The target is a DUF5666 domain-containing protein from Actinomycetota.

Target sequence: MAVTLATLALAAPAQSAGLAKTTLTIRADGLDLSGKVKSPRSSCLGNRTVKVYKQAGSEQKPATDSVIGSDTSQRQGNVGEWSTGNSGISGKVYARTGKTAGCKGDSSETIRARR

Starting antibody Fv, numbered sequentially along each chain: VH: EVQLQQSGAELVRAGSSVKMSCKASGYTPTNDSSNWVKQRPGQGLEWIGYINAYWDFTKYNEKFKGKTTLTVDKSSSTAYMQLRSLTSEDSAVYFCARDYRGDFFRLMIYWGQGTTLTVSS VL: DIQMTQTTSSLSASLGDRVTISCRASQDISYHANWYQQKPDGTVKLLIYYTSKKQSGVPSRFSGSGSGTDYSLTISNLEQEDIATYFCQQSFHMLTTFGGGTKLEIK

Folding the sequences together gives this model.
Amino acid sequence: MAVTLATLALAAPAQSAGLAKTTLTIRADGLDLSGKVKSPRSSCLGNRTVKVYKQAGSEQKPATDSVIGSDTSQRQGNVGEWSTGNSGISGKVYARTGKTAGCKGDSSETIRARR
Amino acid sequence: EVQLQQSGAELVRAGSSVKMSCKASGYTPTNDSSNWVKQRPGQGLEWIGYINAYWDFTKYNEKFKGKTTLTVDKSSSTAYMQLRSLTSEDSAVYFCARDYRGDFFRLMIYWGQGTTLTVSS
Amino acid sequence: DIQMTQTTSSLSASLGDRVTISCRASQDISYHANWYQQKPDGTVKLLIYYTSKKQSGVPSRFSGSGSGTDYSLTISNLEQEDIATYFCQQSFHMLTTFGGGTKLEIK
Repeated sequence: MAVTLATLALAAPAQSAGLAKTTLTIRADGLDLSGKVKSPRSSCLGNRTVKVYKQAGSEQKPATDSVIGSDTSQRQGNVGEWSTGNSGISGKVYARTGKTAGCKGDSSETIRARR
Repeated sequence: EVQLQQSGAELVRAGSSVKMSCKASGYTPTNDSSNWVKQRPGQGLEWIGYINAYWDFTKYNEKFKGKTTLTVDKSSSTAYMQLRSLTSEDSAVYFCARDYRGDFFRLMIYWGQGTTLTVSS
Repeated sequence: DIQMTQTTSSLSASLGDRVTISCRASQDISYHANWYQQKPDGTVKLLIYYTSKKQSGVPSRFSGSGSGTDYSLTISNLEQEDIATYFCQQSFHMLTTFGGGTKLEIK
């Protein structure tokens, strides 16, 4: 009986270090942008804020690249799905999602959207 | 000239369903979305959802998920919205609007004239 | 959800006046503010997009400005045809939302 209180309260540090990996993808179908949120932890698939950026230079610079849209991912089976619809952007774009409780953030690859 | 022509006013009984239409003409589409917007009398605009006819993707405002089904007939350039399990809260004007612009802004550029739905008990 | 707030629900002004309609977002929307006009007959059209860009065919007396959470629509030299309700919208997030509207009347 007394053991339960001590064991429940004090195991937290190792658990808090265990953020699950997030893999964020992006695809373009013309100027319509969408992608997936992948993770070994199912609670990391949905409710993720995904922002899409226009890459101005040779590198991703989210602090200065323009945000052209965002979505909140919805879990569909074993992936999260996101879409911003027609972005209106031809050129280099990428997506990002931030860290959450239990989930690491990620940046997608840069792709080129074409008309 | 782009035109969005919506189906006529509907008077329906509570508990039933209704399906309204929005036909586009005079339009050379690129990558567009068909949006639906609700306006109750004397109130503002509320986005219901959209359907992208190009890749057949639908996104709903969570408030309307389960209430609403959006479809498109690409051959006739007609978007449809079905509302089910109607209550008096569904009485409103419903607009369709298309995001035609090929720039990076997601906009509702072309609007239909609205369809008035009245739900009676 | 990103809330868009137009605290002024109605506004009365004279022909030739300059009026400014304000809109506040509940979070930074990075210039993704758009403005729509709804005429008394119910017809809706886009006026301003991406804070300050004018849609084709919109008179030069309409302008938009803002950043972050604070955005505004300005109508200079008010004309009779400007009687309408004006809505702001954020298109930053896929779940797009509108302000409550500002009804403009000419006295």

All structures and binding outcomes here are predicted by computer, and none has been measured experimentally.

## Candidate 1

Problem: What happens with histidine in place of heavy-chain Tyr50, in CDR-H2?

Solution: Binding is less likely, by the model, so the starting design remains the template. Tyr50 only grazes target Gly85, yet with histidine the complex cannot be placed reliably. So light a contact does not explain the loss.

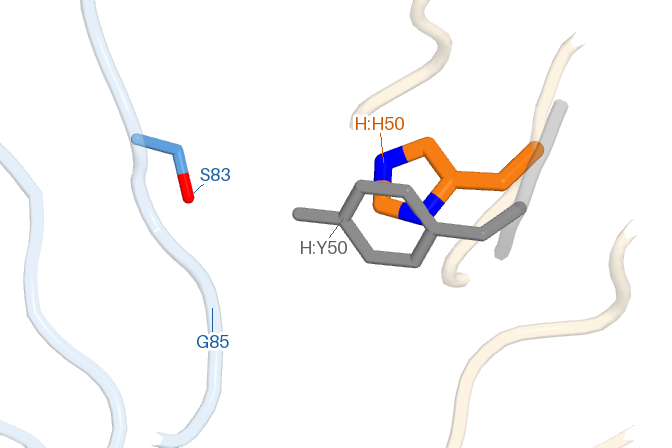
Histidine (orange) in place of heavy-chain Tyr50 (gray), with target Ser83 and Gly85 (blue). Dashes in these pictures mark polar contacts in a single prediction; the text counts only contacts that most of the models share.

## Candidate 2

Problem: How does phenylalanine fare in place of light-chain His32, in CDR-L1?

Solution: The model finds it more likely to bind, and it becomes the template. Histidine hydrogen-bonds to the backbone of target Val67 and rests against Ile68. Phenylalanine keeps only the Ile68 contact, which probably suits a nonpolar ring better. Elsewhere, heavy-chain Arg106 gains a hydrogen bond to the target's Thr84 backbone, while light-chain Phe92 leaves target Lys51.

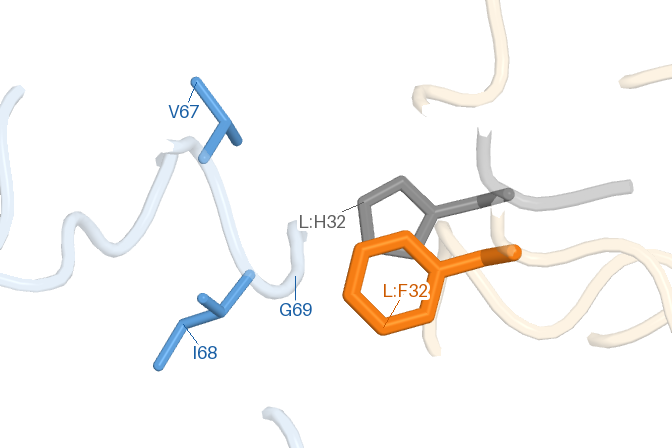
Phenylalanine in place of light-chain His32, with target Val67, Ile68 and Gly69.

## Candidate 3

Problem: What about lysine in place of light-chain Tyr31, in CDR-L1?

Solution: Predicted binding is about the same, and the template stays. Neither side chain engages the target consistently, which may explain the tolerance. A salt bridge from heavy-chain Asp103 to target Arg115 disappears without evident cost.

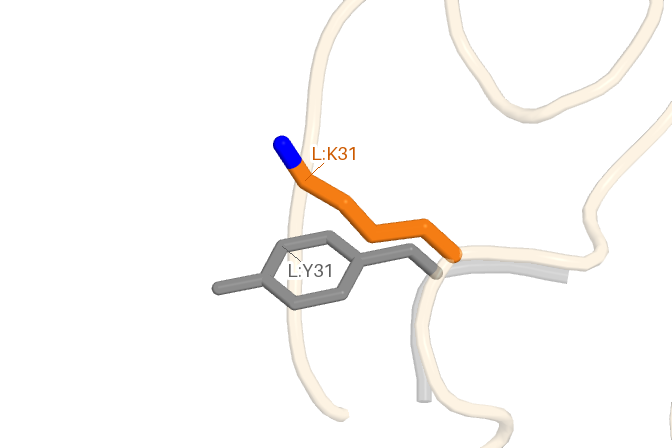
Lysine in place of light-chain Tyr31, with no target residue near enough to draw.

## Candidate 4

Problem: What follows from aspartate in place of heavy-chain Phe57, in CDR-H2?

Solution: This candidate is far less likely to bind, by the model, and is dropped. Phenylalanine lies against target Ser83, whereas aspartate yields no dependable binding arrangement. Removing the ring and putting a negative charge near target Asp32 plausibly trades packing for repulsion.

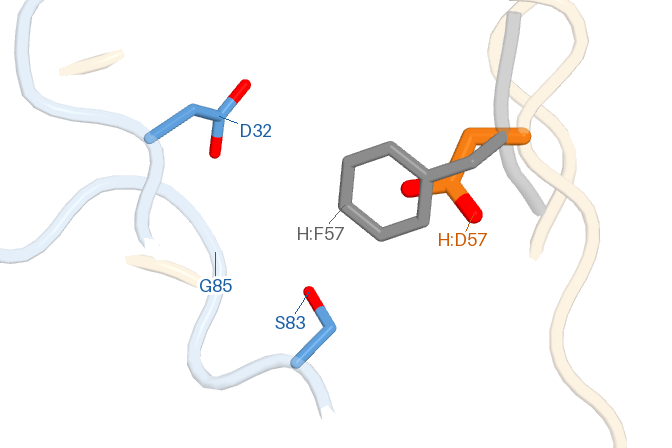
Aspartate in place of heavy-chain Phe57, with target Asp32, Ser83 and Gly85.

## Candidate 5

Problem: How does threonine do in place of heavy-chain Arg106, in CDR-H3?

Solution: The predicted chance of binding falls sharply, so the template is kept. Arginine hydrogen-bonds to the backbone of target Ile68 and Thr84 and leans on Asn86. With threonine, the model cannot settle on a complex. That side chain is probably too short to span these sites.

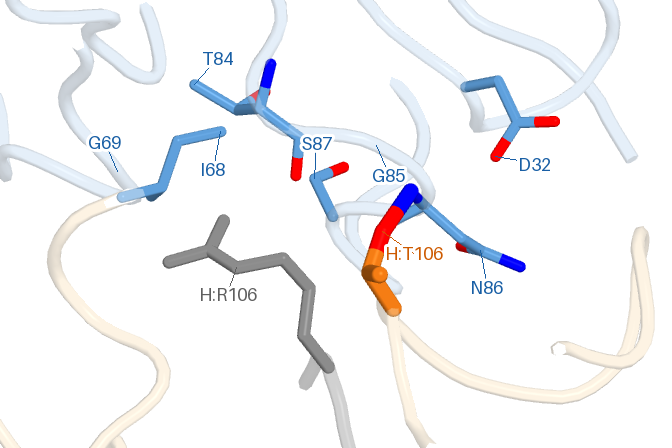
Threonine in place of heavy-chain Arg106, with target Ile68, Thr84, Asn86 and their neighbors.

## Candidate 6

Problem: And tryptophan in place of heavy-chain Arg106?

Solution: Binding is again far less likely in the model, and arginine stays. No reliable complex emerges, so bulk alone seems insufficient. A rigid ring, like a short threonine, presumably cannot reproduce arginine's flexible reach and hydrogen bonding to the target backbone.

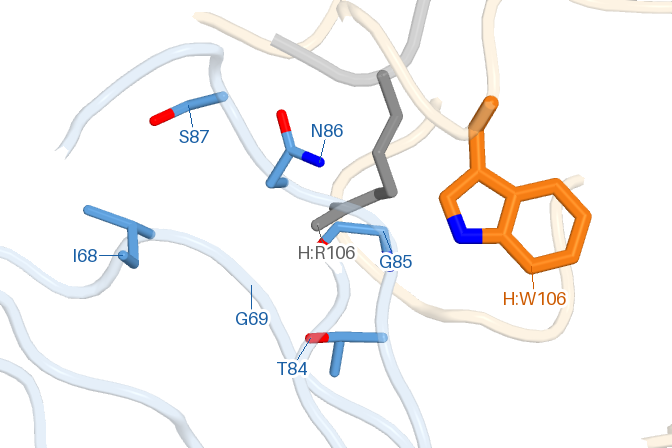
Tryptophan in place of heavy-chain Arg106, with target Ile68, Thr84, Asn86 and their neighbors.

## Candidate 7

Problem: What does arginine do in place of heavy-chain Phe57?

Solution: By the model, it makes binding more likely, and the mutation joins the template. Instead of resting on target Ser83, the side chain forms salt bridges with target Asp29 and Asp32 and a hydrogen bond to Ser34. These apparently outweigh the nearby positive charge of target Arg27. Together with the aspartate result, this suggests an acidic patch that rewards a positive partner.

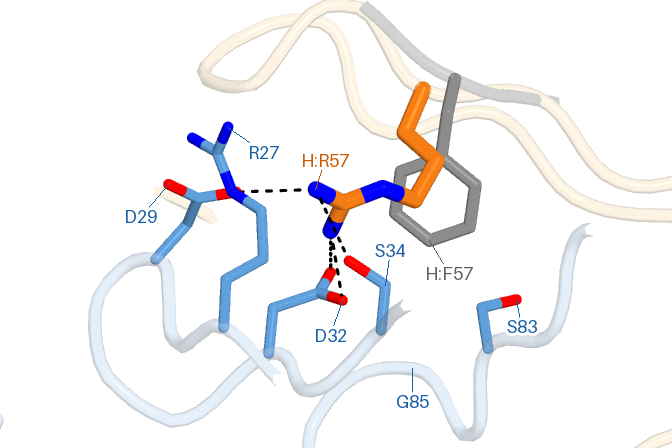
Arginine in place of heavy-chain Phe57, with target Arg27, Asp29, Asp32, Ser34 and Ser83.

## Candidate 8

Problem: What is the effect of asparagine in place of heavy-chain Phe104, in CDR-H3?

Solution: The candidate is about as likely to bind, by the model, and is not adopted. Phenylalanine merely brushes target Ser87 and Gly88. Asparagine sits against Ser87, and heavy-chain Arg106 picks up a hydrogen bond to the target's Ile68 backbone. The ring seems to contribute little here.

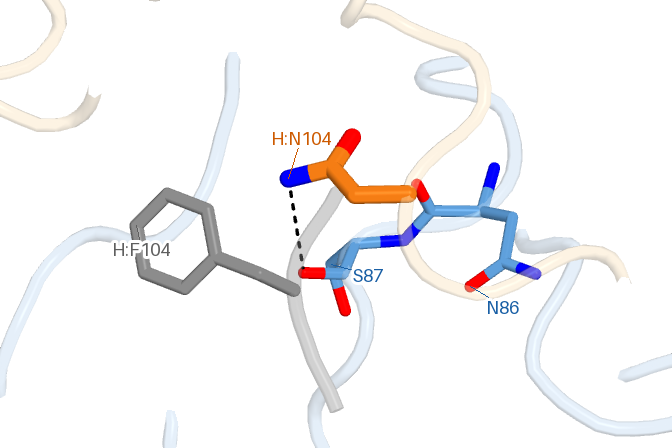
Asparagine in place of heavy-chain Phe104, with the old binder laid onto the new pose beside target Asn86 and Ser87.

## Candidate 9

Problem: How does threonine fare in place of light-chain Met94, in CDR-L3?

Solution: The modelled likelihood of binding rises, giving a new template. Both residues make a backbone-to-backbone hydrogen bond with target Ser70 and touch Asp71 and Thr84. Threonine gives up target Ser83 but adds a hydrogen bond to Asp71, so its appeal may be polarity combined with packing.

In the heavy chain, Trp55 gains a hydrogen bond to target Asp32, and Arg106 one to the Ile68 backbone. Arg57 trades its bridge with target Asp29 for contact with Ser83. Light-chain Phe92 loses a hydrogen bond to target Ser70, though their backbones stay paired.

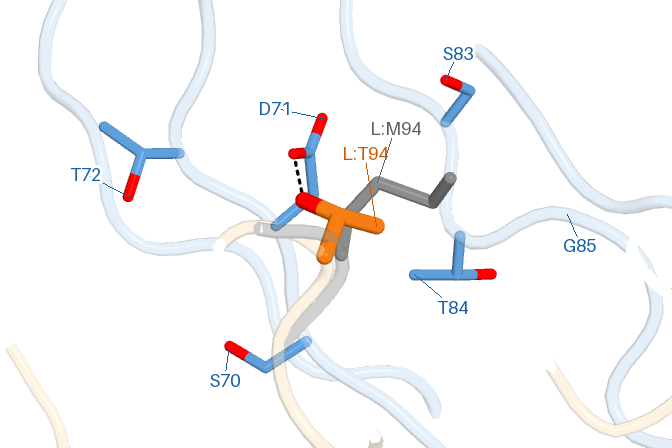
Threonine in place of light-chain Met94, with target Ser70, Asp71, Ser83 and Thr84.

## Candidate 10

Problem: What happens with isoleucine in place of light-chain Ser30, in CDR-L1?

Solution: The model rates it less likely to bind, so serine is retained. Serine hydrogen-bonds to the backbone of target Val67, while isoleucine can only press against that residue, apparently a poorer exchange. New heavy-chain contacts with target Asp29, Gln74 and Asn86 do not compensate, and some packing at target Gly69 and Ser83 is lost.

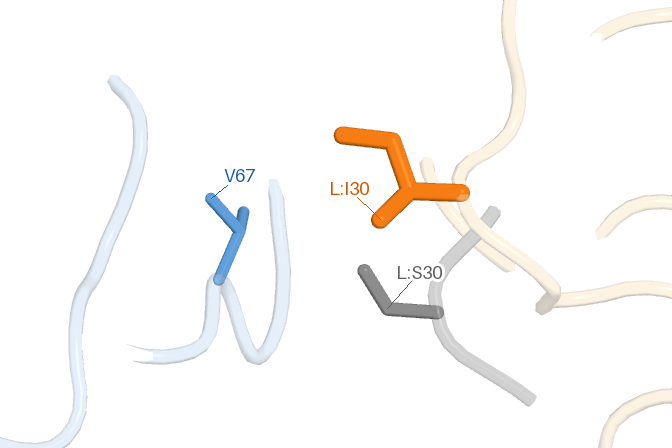
Isoleucine in place of light-chain Ser30, with target Val67.

## Candidate 11

Problem: What about glycine in place of heavy-chain Phe105, in CDR-H3?

Solution: The prediction is essentially unchanged, and the template keeps phenylalanine. The ring's contacts with target Ser87 and Gly88 vanish, but the backbone-to-backbone hydrogen bond with target Asn86 survives, suggesting that the main chain matters most. Heavy-chain Asp103 moves against target Gly88. Heavy-chain Arg106 loses its hydrogen bonds to the target backbone, and the contacts leave unclear why that costs so little.

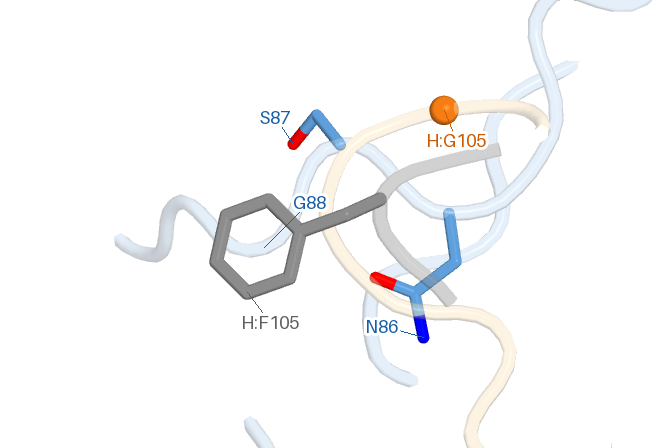
Glycine in place of heavy-chain Phe105, with target Asn86, Ser87 and Gly88.

## Candidate 12

Problem: How does arginine do in place of light-chain Tyr50, in CDR-L2?

Solution: Binding becomes less likely, by the model, and the mutation is discarded. Tyrosine skims target Ile89, and arginine finds no lasting partner. The cost may be indirect: heavy-chain Arg106 and light-chain Ser30 lose their hydrogen bonds to the backbone of target Ile68 and Val67, respectively, and light-chain Phe92 leaves target Gly69.

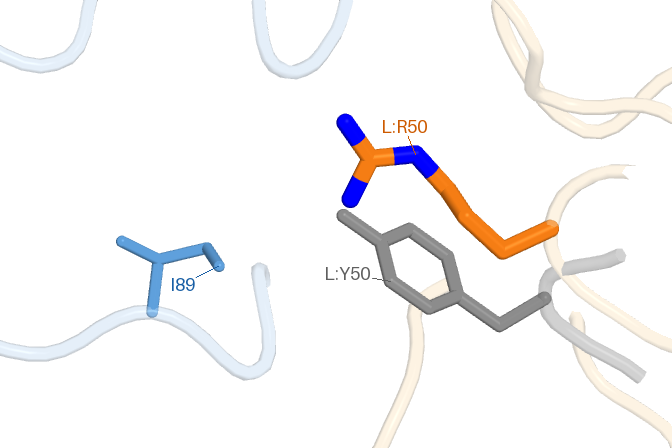
Arginine in place of light-chain Tyr50, with target Ile89.

## Candidate 13

Problem: What follows from glutamate in place of light-chain Ser30?

Solution: This candidate is less likely to bind in the model, so the template stands. Glutamate hardly meets target Val67 and, like isoleucine, loses serine's hydrogen bond, pointing to a preference for a small hydroxyl side chain. Heavy-chain Arg57 gains bonds to target Asp29 and Ser34, but heavy-chain Arg106 loses its bond to target Ile68.

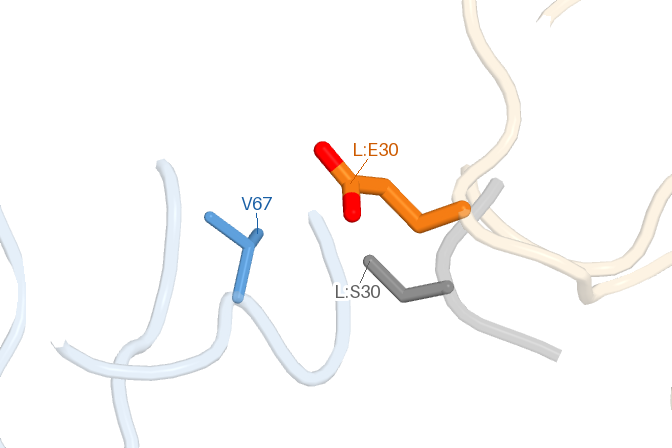
Glutamate in place of light-chain Ser30, with target Val67.

## Candidate 14

Problem: What does serine do in place of light-chain Thr94?

Solution: It lowers the predicted chance of binding, and threonine stays. Serine preserves the hydrogen bonds to target Ser70 and Asp71 and the Thr84 contact, but no longer nestles against Asp71. Threonine's methyl group therefore seems to matter alongside its hydroxyl. Light-chain Ser30 also loses its bond to target Val67, and heavy-chain Arg57 shifts from target Ser83 toward Asp29.

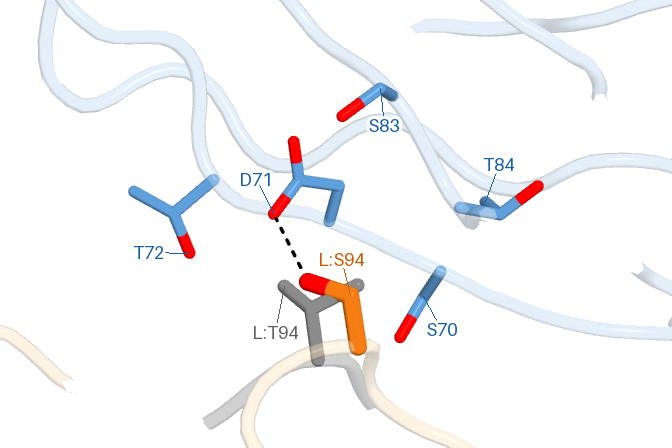
Serine in place of light-chain Thr94, with target Ser70, Asp71 and Thr84.

## What the predictions favor

Candidate 9 is the best overall, carrying light-chain Phe32 and Thr94 and heavy-chain Arg57. By the model, it is far more likely to bind than the starting design, with a confidently predicted interface.

Final sequence: VH: EVQLQQSGAELVRAGSSVKMSCKASGYTPTNDSSNWVKQRPGQGLEWIGYINAYWDRTKYNEKFKGKTTLTVDKSSSTAYMQLRSLTSEDSAVYFCARDYRGDFFRLMIYWGQGTTLTVSS VL: DIQMTQTTSSLSASLGDRVTISCRASQDISYFANWYQQKPDGTVKLLIYYTSKKQSGVPSRFSGSGSGTDYSLTISNLEQEDIATYFCQQSFHTLTTFGGGTKLEIK

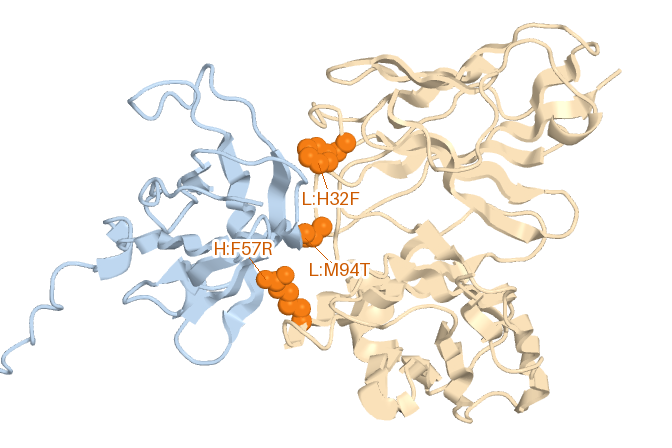
The final complex, with the target pale blue, the binder pale orange and the side chains that differ from the start as orange spheres.

Along target Val67 to Thr72, the predictions favor backbone hydrogen bonds backed by close packing. In the light chain, that means a small hydroxyl at position 30, a nonpolar ring at 32, and threonine's hydroxyl and methyl at 94. Light-chain Phe92 and His93 also grip this stretch, though neither is varied.

The target's acidic residues favor positive heavy-chain partners: Arg57 meets target Asp32 alongside Trp55, and the untested Lys59 meets target Asp71. Heavy-chain position 106 favors arginine, which reaches the backbone of target Ile68 and Thr84. The side chains at heavy-chain 104 and 105 and light-chain 31 appear more forgiving.

The predictions argue against a negative charge at heavy-chain 57, a short or aromatic substitute for heavy-chain Arg106, and larger residues at light-chain 30. They also favor keeping Tyr50 in both chains, however slight its contact with the target.